# Reading a minibinder interface on ureidoglycolate lyase

The target is ureidoglycolate lyase from Burkholderiaceae: MRQLSLEPLTKDRFAPFGDVIEIAGHSGFQINDGMATRYHDLARIDVSQEQGRPIVSIVTARPNTPPYLVNCLQRYPLSSQAFVPLTGHPFIVVVAEAEADTAAAPKRLSAFVTDGKQGVNYRPGIWHHTLIVPDGDAAFLAIDRGGPGKNCDQHWLKESERVVLTWATGDQRAL

The starting minibinder is: SEGEKEAKEEKLIKELVAEMQELMKEAEKVKSDKDLMKLFKKFQKAAKKAAKSPKRGKVFNELLKEVVEILEEKEKQ

Co-folded model of the target and the binder:
């Protein structure tokens, strides 16, 4: 078990795992006679395998308490999974690098913290932990798969593979 | 006064260090995932108290690193 540092979520760092859904760094183009700007094609939604269909959900979450132990990962081999913040709250995503065709334990964990304006879309089969909310009650738009077939694998990390996250809370004011 | 606030902060730091040293002893005794989760709940309680000042928060994070090292060392046994 070791501590893992949070790094800012960026498109380049997240590219092995999926898409970052954000306006920053995109020019967009005007639509509706200049009344709106479209930031086009920010994520590849992939849910159709094995007769899947896209479904839309809302996930509400209370803040997690640091220090946070990451002891389990999950993946969805049949689908992408997108989360877009609805309440402007930062969140933490934990992903694992793994060799593409191995059922072996994930090799390297990375932890990213968002700025509250970024969503993520995991590609099919990416090992990840559930979203972690560092502060405040949050809500997310979720886009993932409805359909038949097994679409959830779970992996419990060995003691040597587990990581501890910590972050500053809103209660760190001086007394 | 500023001197009184500093003296109280130093006392709270000493209490935090003592609490974390007891948690280091518990870390040496961890044998199961159940023990580990109980230990992390105690860390979370200590973290909430320490988060009330930047200085205590920094001390907590330094001592947490030591506890994680104890747990890592046990994995090699």
């Amino acid at each position: 078990m070791r501590q893992l540092s949070l790094e800012p979520l960026t498109k380049d760092r997240f590219a092995p795992f999926g898409d970052v859904i954000e306006i920053a760094g995109h020019s967009g183009f005007q639509i509706n006679d200049g009344m709106a700007t479209r930031y086009h094609d920010l994520a590849r939604i992939d849910v159709s395998q094995e007769q899947g269909r896209p479904i839309v959900s809302i996930v509400t979450a209370r803040p997690n308490t640091p220090p946070y132990l990451v002891n389990c990962l999950q993946r969805y081999p049949l689908s992408s999974q997108a989360f877009v913040p609805l309440t402007g709250h930062p969140f933490i995503v934990v992903v694992a690098e793994a060799e593409a065709d191995t059922a072996a334990a994930p090799k390297r964990l990375s932890a990213f913290v968002t700025d509250g304006k970024q969503g993520v879309n995991y590609r099919p089969g990416i090992w990840h932990h559930t979203l972690i909310v560092p502060d405040g009650d949050a809500a997310f738009l979720a886009i993932d798969r409805g359909g038949p077939g097994k679409n959830c694998d779970q992996h419990w990390l060995k003691e040597s593979e587990r990581v501890v996250l910590t972050w500053a809370t809103g209660d760190q004011r001086a007394l | 006064s500023e001197g009184e606030k500093e003296a109280k902060e130093e006392k709270l730091i000493k209490e935090l260090v003592a609490e974390m040293q007891e948690l280091m002893k518990e870390a040496e005794k961890v044998k199961s995932d159940k023990d580990l989760m109980k230990l992390f709940k105690k860390f979370q309680k200590a973290a909430k108290k320490a988060a009330k000042s930047p200085k205590r928060g920094k001390v907590f994070n330094e001592l947490l690193k030591e506890v994680v090292e104890i747990l890592e060392e046990k994995e090699k046994q």

Every structure and ranking here is a prediction from a modeled interface, not a measurement.

## Around the target's N-terminus

The first variant is E72D, on binder helix 3, where the glutamate only grazes target M1. It ranks about the same as its parent, the best design so far, and is not kept. Aspartate grazes M1 too, so side-chain length probably matters little here.

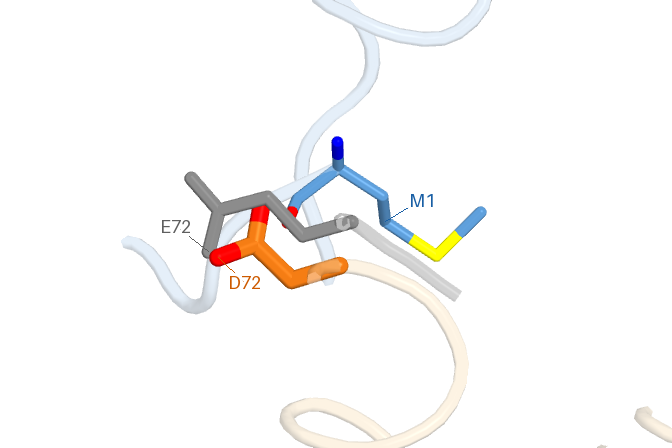
E72D beside target M1, with the old side chain in gray, the new one in orange and target residues in blue. These views use one predicted model apiece and draw its polar contacts as dashes; the text follows the consensus of the predictions, so the two can differ.

L36F changes a helix 2 leucine that rests against target M1 and L69. The variant ranks worse, so leucine stays. The model cannot place the complex reliably, but a rigid ring may be too large for the space between those two hydrophobic side chains.

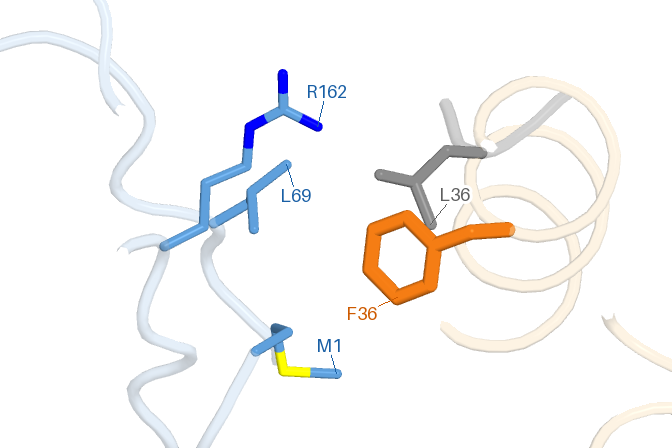
L36F with target M1, L69 and R162.

On helix 3, V68Y replaces a valine lying against target R2 and Q3. This also ranks worse and is dropped. There are no dependable contacts to inspect; my guess is that tyrosine crowds the target's N-terminal segment.

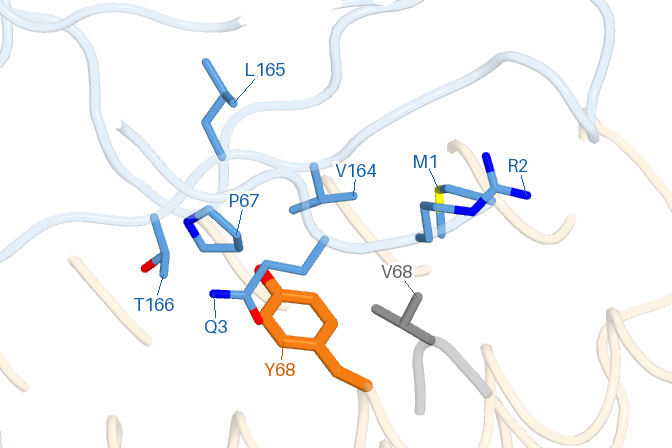
V68Y among target residues including M1, R2, Q3 and V164.

The next variant pairs F40M with V68I. Binder F40 covers target M1, P67, L69 and V164, while V68 meets target R2 and Q3. The ranking hardly moves, and the parent stays. M40 keeps all those partners except M1, and I68 touches M1, R2 and V164. Both substitutions preserve hydrophobic character, which may be enough, although a loss at one could be hiding a gain at the other.

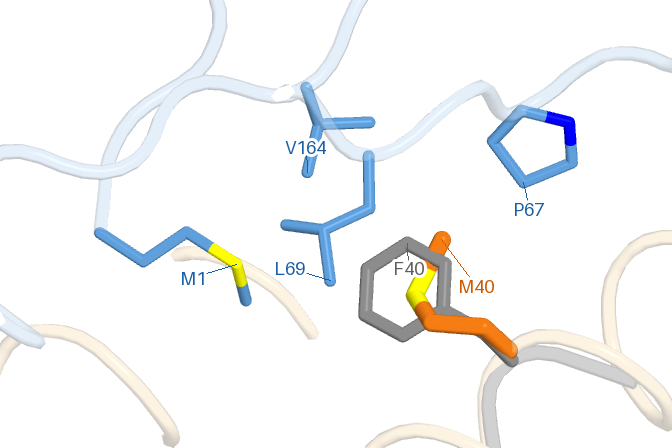
F40M with target M1, P67, L69 and V164.

V68L comes together with E75L. The valine again starts against target R2 and Q3, while binder E75 hydrogen-bonds to the backbone of target M1 and lies against M1 and E159. The pair ranks better and becomes the parent. L68 contacts target Q3 and V164 and makes a main-chain hydrogen bond with the backbone of M1, while L75 keeps only the E159 contact. Leucine's longer reach at 68 could help, as could removing an acid beside E159, but the two effects cannot be separated.

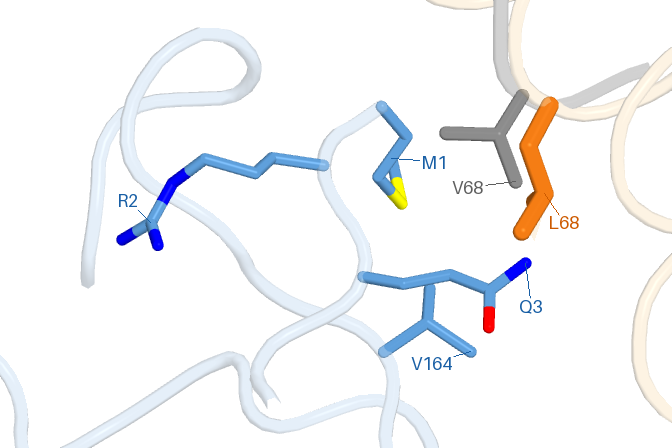
V68L with target M1, R2, Q3 and V164.

M37Y and L68W alter a helix 2 methionine that brushes target L69 and N71, along with the new leucine beside target M1, Q3 and V164. The result ranks far worse, and neither is kept. No reliable arrangement emerges. Tryptophan plausibly overfills the site at 68, though Y37 may share the blame.

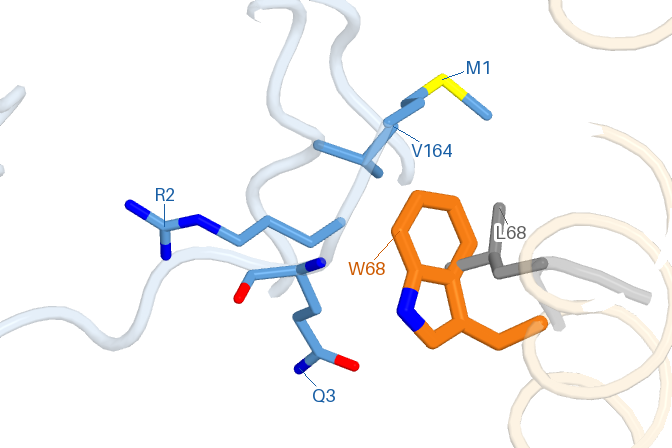
L68W with target M1, R2, Q3 and V164.

L68F changes that same leucine alone, with its contacts to target M1, Q3 and V164. It too ranks far worse, leaving L68 in place. The modeled complex is again uncertain. All three aromatics tried here appear in poorer variants, which suggests room for a branched aliphatic chain but not for a ring.

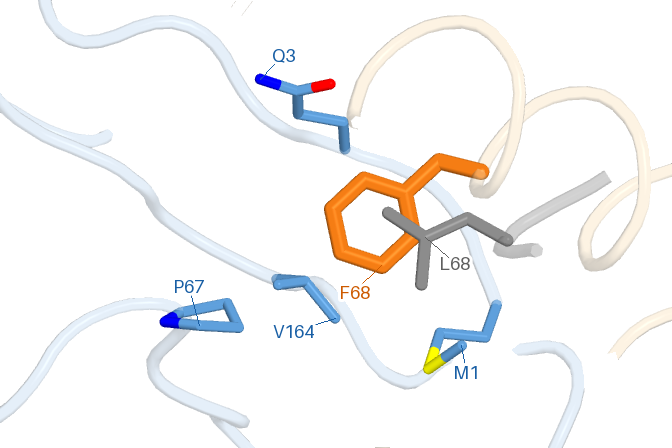
L68F with target M1, Q3, P67 and V164.

## The loops around target P66 and T169

A47Y sits on helix 2, where alanine only just reaches target P66 and P67. This variant ranks better and is carried forward. The tyrosine leans on target P66 and Q172 and hydrogen-bonds to the backbone of W167 and T169. It probably fills vacant space: aromatic rings sit well against proline, and the hydroxyl can pair with exposed backbone groups in a loop.

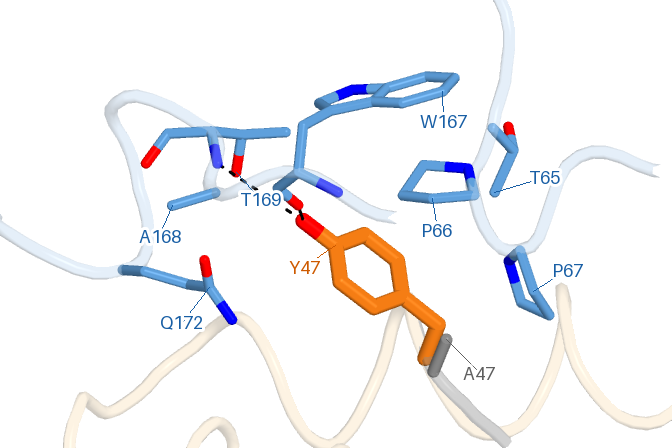
A47Y with target residues including P66, W167, T169 and Q172.

Further along helix 2 come K48H and A51Y. Binder K48 rests on target T65, and A51 sits against target Q172, with a hydrogen bond between their backbones. Together the mutations rank far worse and are discarded. The new contacts cannot be trusted. Such a close backbone approach may leave no room for tyrosine, but histidine could also be a poor substitute for the flexible lysine.

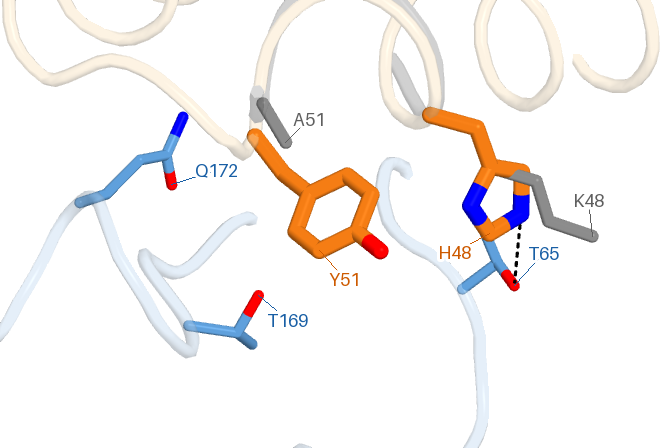
A51Y and K48H with target T65, T169 and Q172.

F43Y adds a hydroxyl to a helix 2 ring lying on target P67, and E72Q accompanies it at the position skimming target M1. The combination ranks far worse, so the parent is unchanged. No convincing complex is predicted. Since position 72 makes so little contact, I suspect the cost of burying an unpaired hydroxyl at 43, though neither mutation is tested alone.

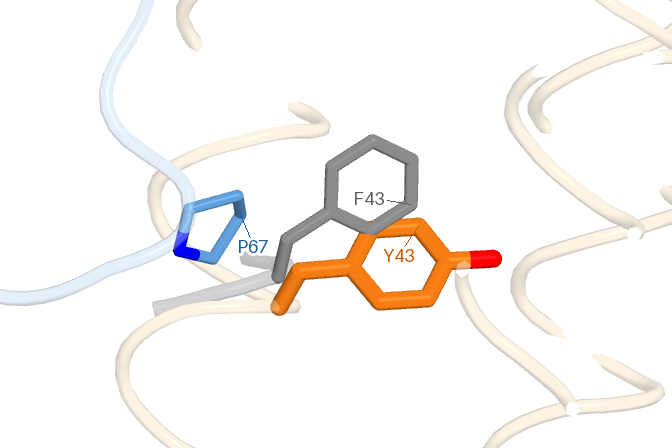
F43Y beside target P67.

G57E gives a side chain to a helix 3 glycine that has only faint contact with target Q172. It ranks better and joins the parent. The glutamate lightly brushes target W167, A168 and T169, too little to explain the gain. Replacing glycine may steady the helix, and a polar contact with the loop could contribute.

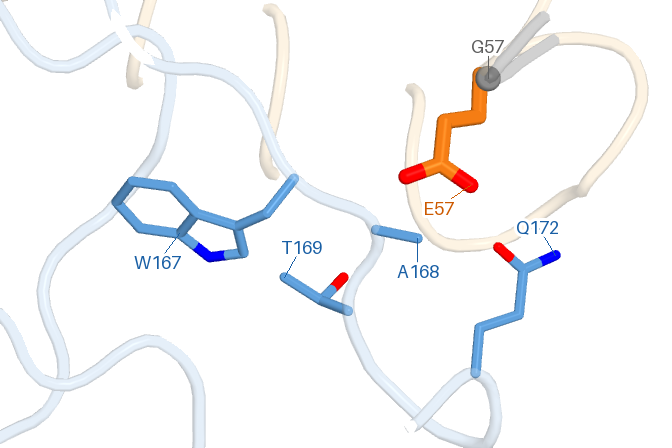
G57E with target W167, A168, T169 and Q172.

Y47E is combined with L75Y. In this parent, binder Y47 lies against target P66 and T169 and hydrogen-bonds to T169 and the W167 backbone, while L75 touches target E159. The variant ranks far worse and is set aside. E47 keeps the P66 contact and the T169 hydrogen bond but loses the W167 bond and the packing against T169. Y75 touches target M1 and E159, and the backbone bond from binder L68 to M1 disappears. Losing the ring at 47 is a likely cause, although Y75 may also disturb the target's N-terminus.

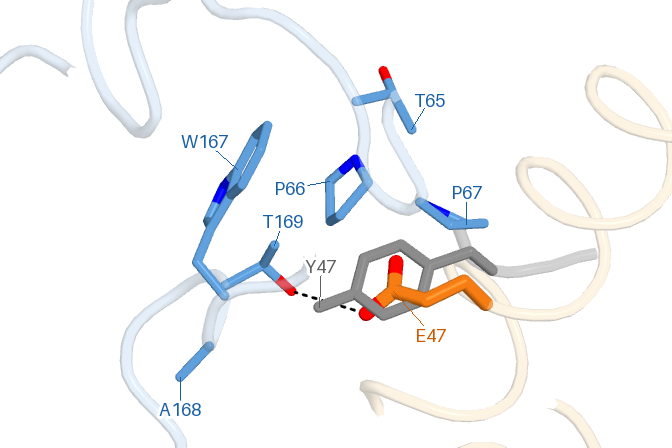
Y47E with target residues including P66, W167 and T169.

## The end of helix 3, beside target E159

E72K reverses the charge of the glutamate at the fringe of target M1. It ranks level with the parent and is not adopted. Lysine makes only glancing contact with target M1 and E159, so charge here seems unimportant. The bond between binder L68 and target M1 vanishes again, which suggests that its loss alone does not account for the previous drop.

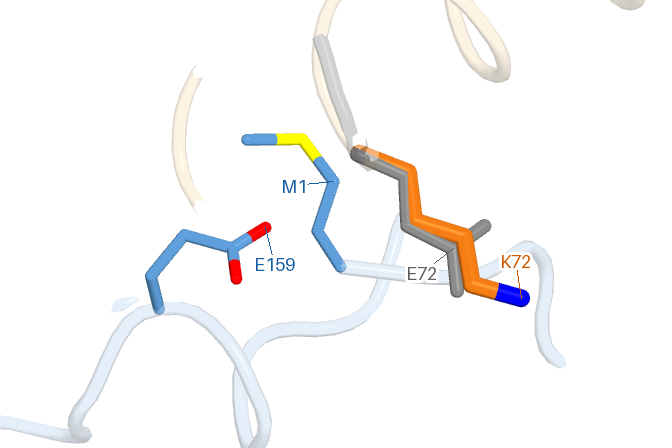
E72K with target M1 and E159.

F43L and L75Q change the phenylalanine on target P67 and the leucine on target E159. This pair ranks better, and both are kept. L43 still sits on P67, while Q75 reaches target S160 as well as E159. Leucine may fit the proline more comfortably, and a neutral amide may suit that polar patch, but neither can take the credit alone.

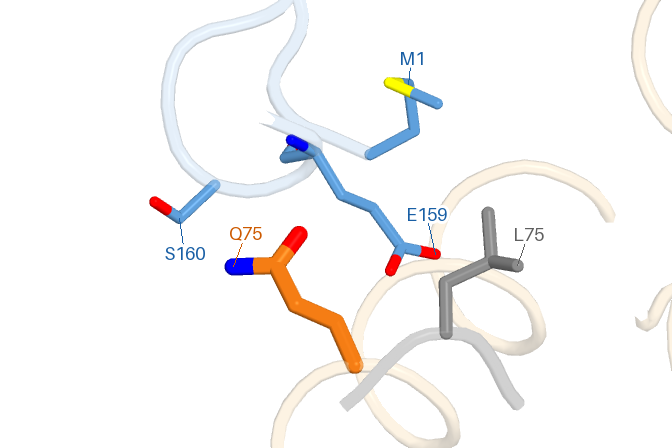
L75Q with target M1, E159 and S160.

M37V and Q75E replace the methionine skimming target L69 and N71 and the glutamine against target E159 and S160. The ranking is essentially unchanged, and so the parent stands. V37 has no consistent contact with the target, and E75 retains only E159. Unless the two effects cancel, M37 contributes little and an acid at 75 is tolerated, which weakens charge repulsion as an explanation for the earlier V68L and E75L gain.

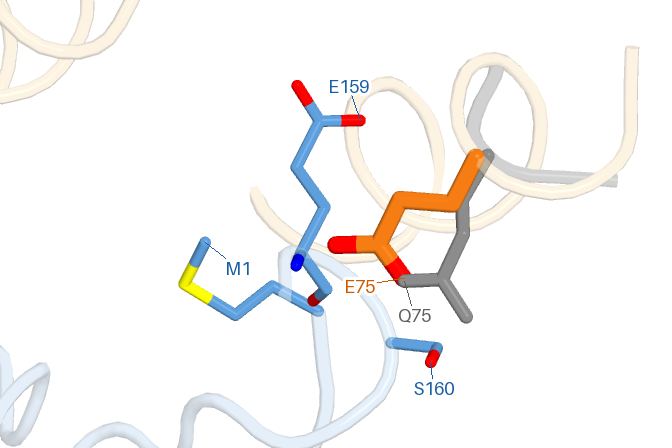
Q75E with target M1, E159 and S160.

## The backbone of target T65 and P67

Q44L replaces a helix 2 glutamine that lies against target T65 and hydrogen-bonds to the backbone of T65 and P67. The variant ranks far worse, so glutamine is retained. The model finds no trustworthy placement. Leucine is similar in size, but its side chain cannot form hydrogen bonds, so it probably leaves those backbone groups covered and unpaired.

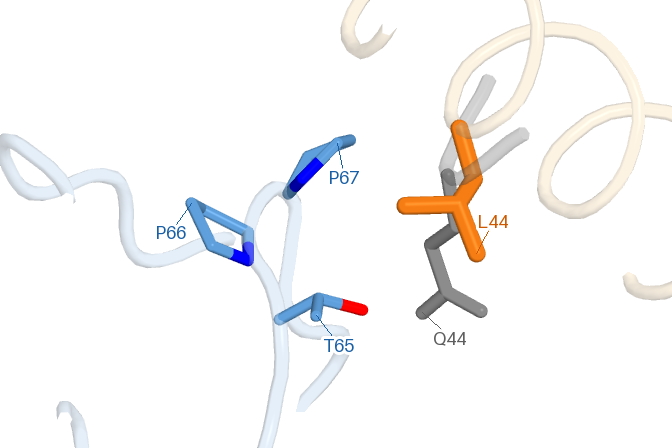
Q44L with target T65, P66 and P67.

## The interface as a whole

The best design is the parent produced by F43L and L75Q. It ranks far better than the start, from which it differs by F43L, A47Y, G57E, V68L and E75Q, and its interface is predicted with confidence.

Its sequence is: SEGEKEAKEEKLIKELVAEMQELMKEAEKVKSDKDLMKLFKKLQKAYKKAAKSPKREKVFNELLKEVLEILEEKQKQ

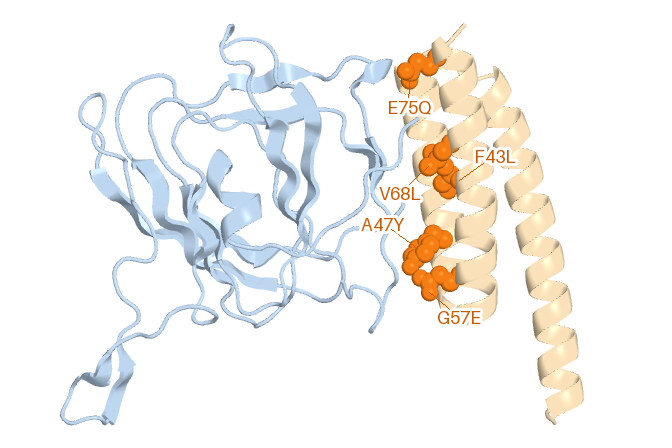
The final complex, with the target in pale blue, the binder in pale orange and the side chains that differ from the start as orange spheres.

The predictions favor a hydrophobic center with closely matched side-chain sizes. Binder F40, L43, F60 and L64 surround target P67, while L36, F40, L68 and L71 between them cover target M1, L69 and V164. Leucine is the favored choice at 36 and features in improved pairs at 43 and 68. Positions 60, 64 and 71 are never varied, so their roles rest on the modeled contacts alone, as does the salt bridge from binder D33 to target R162.

Around that center, the predictions favor side chains that hydrogen-bond to the target's loop backbones: glutamine at 44 for T65 and P67, tyrosine at 47 for W167 and T169, and glutamate at 57, which reaches the T169 backbone in the final model. Binder position 72 accepts either charge, and 75 appears to take glutamine or glutamate.

The changes to avoid are aromatics at binder positions 36 and 68 and a nonpolar replacement for Q44. Y47E, F43Y and A51Y also look risky, though each is seen only alongside another mutation. On this target, a large ring is predicted to pay off where it has both room and polar partners, as at 47.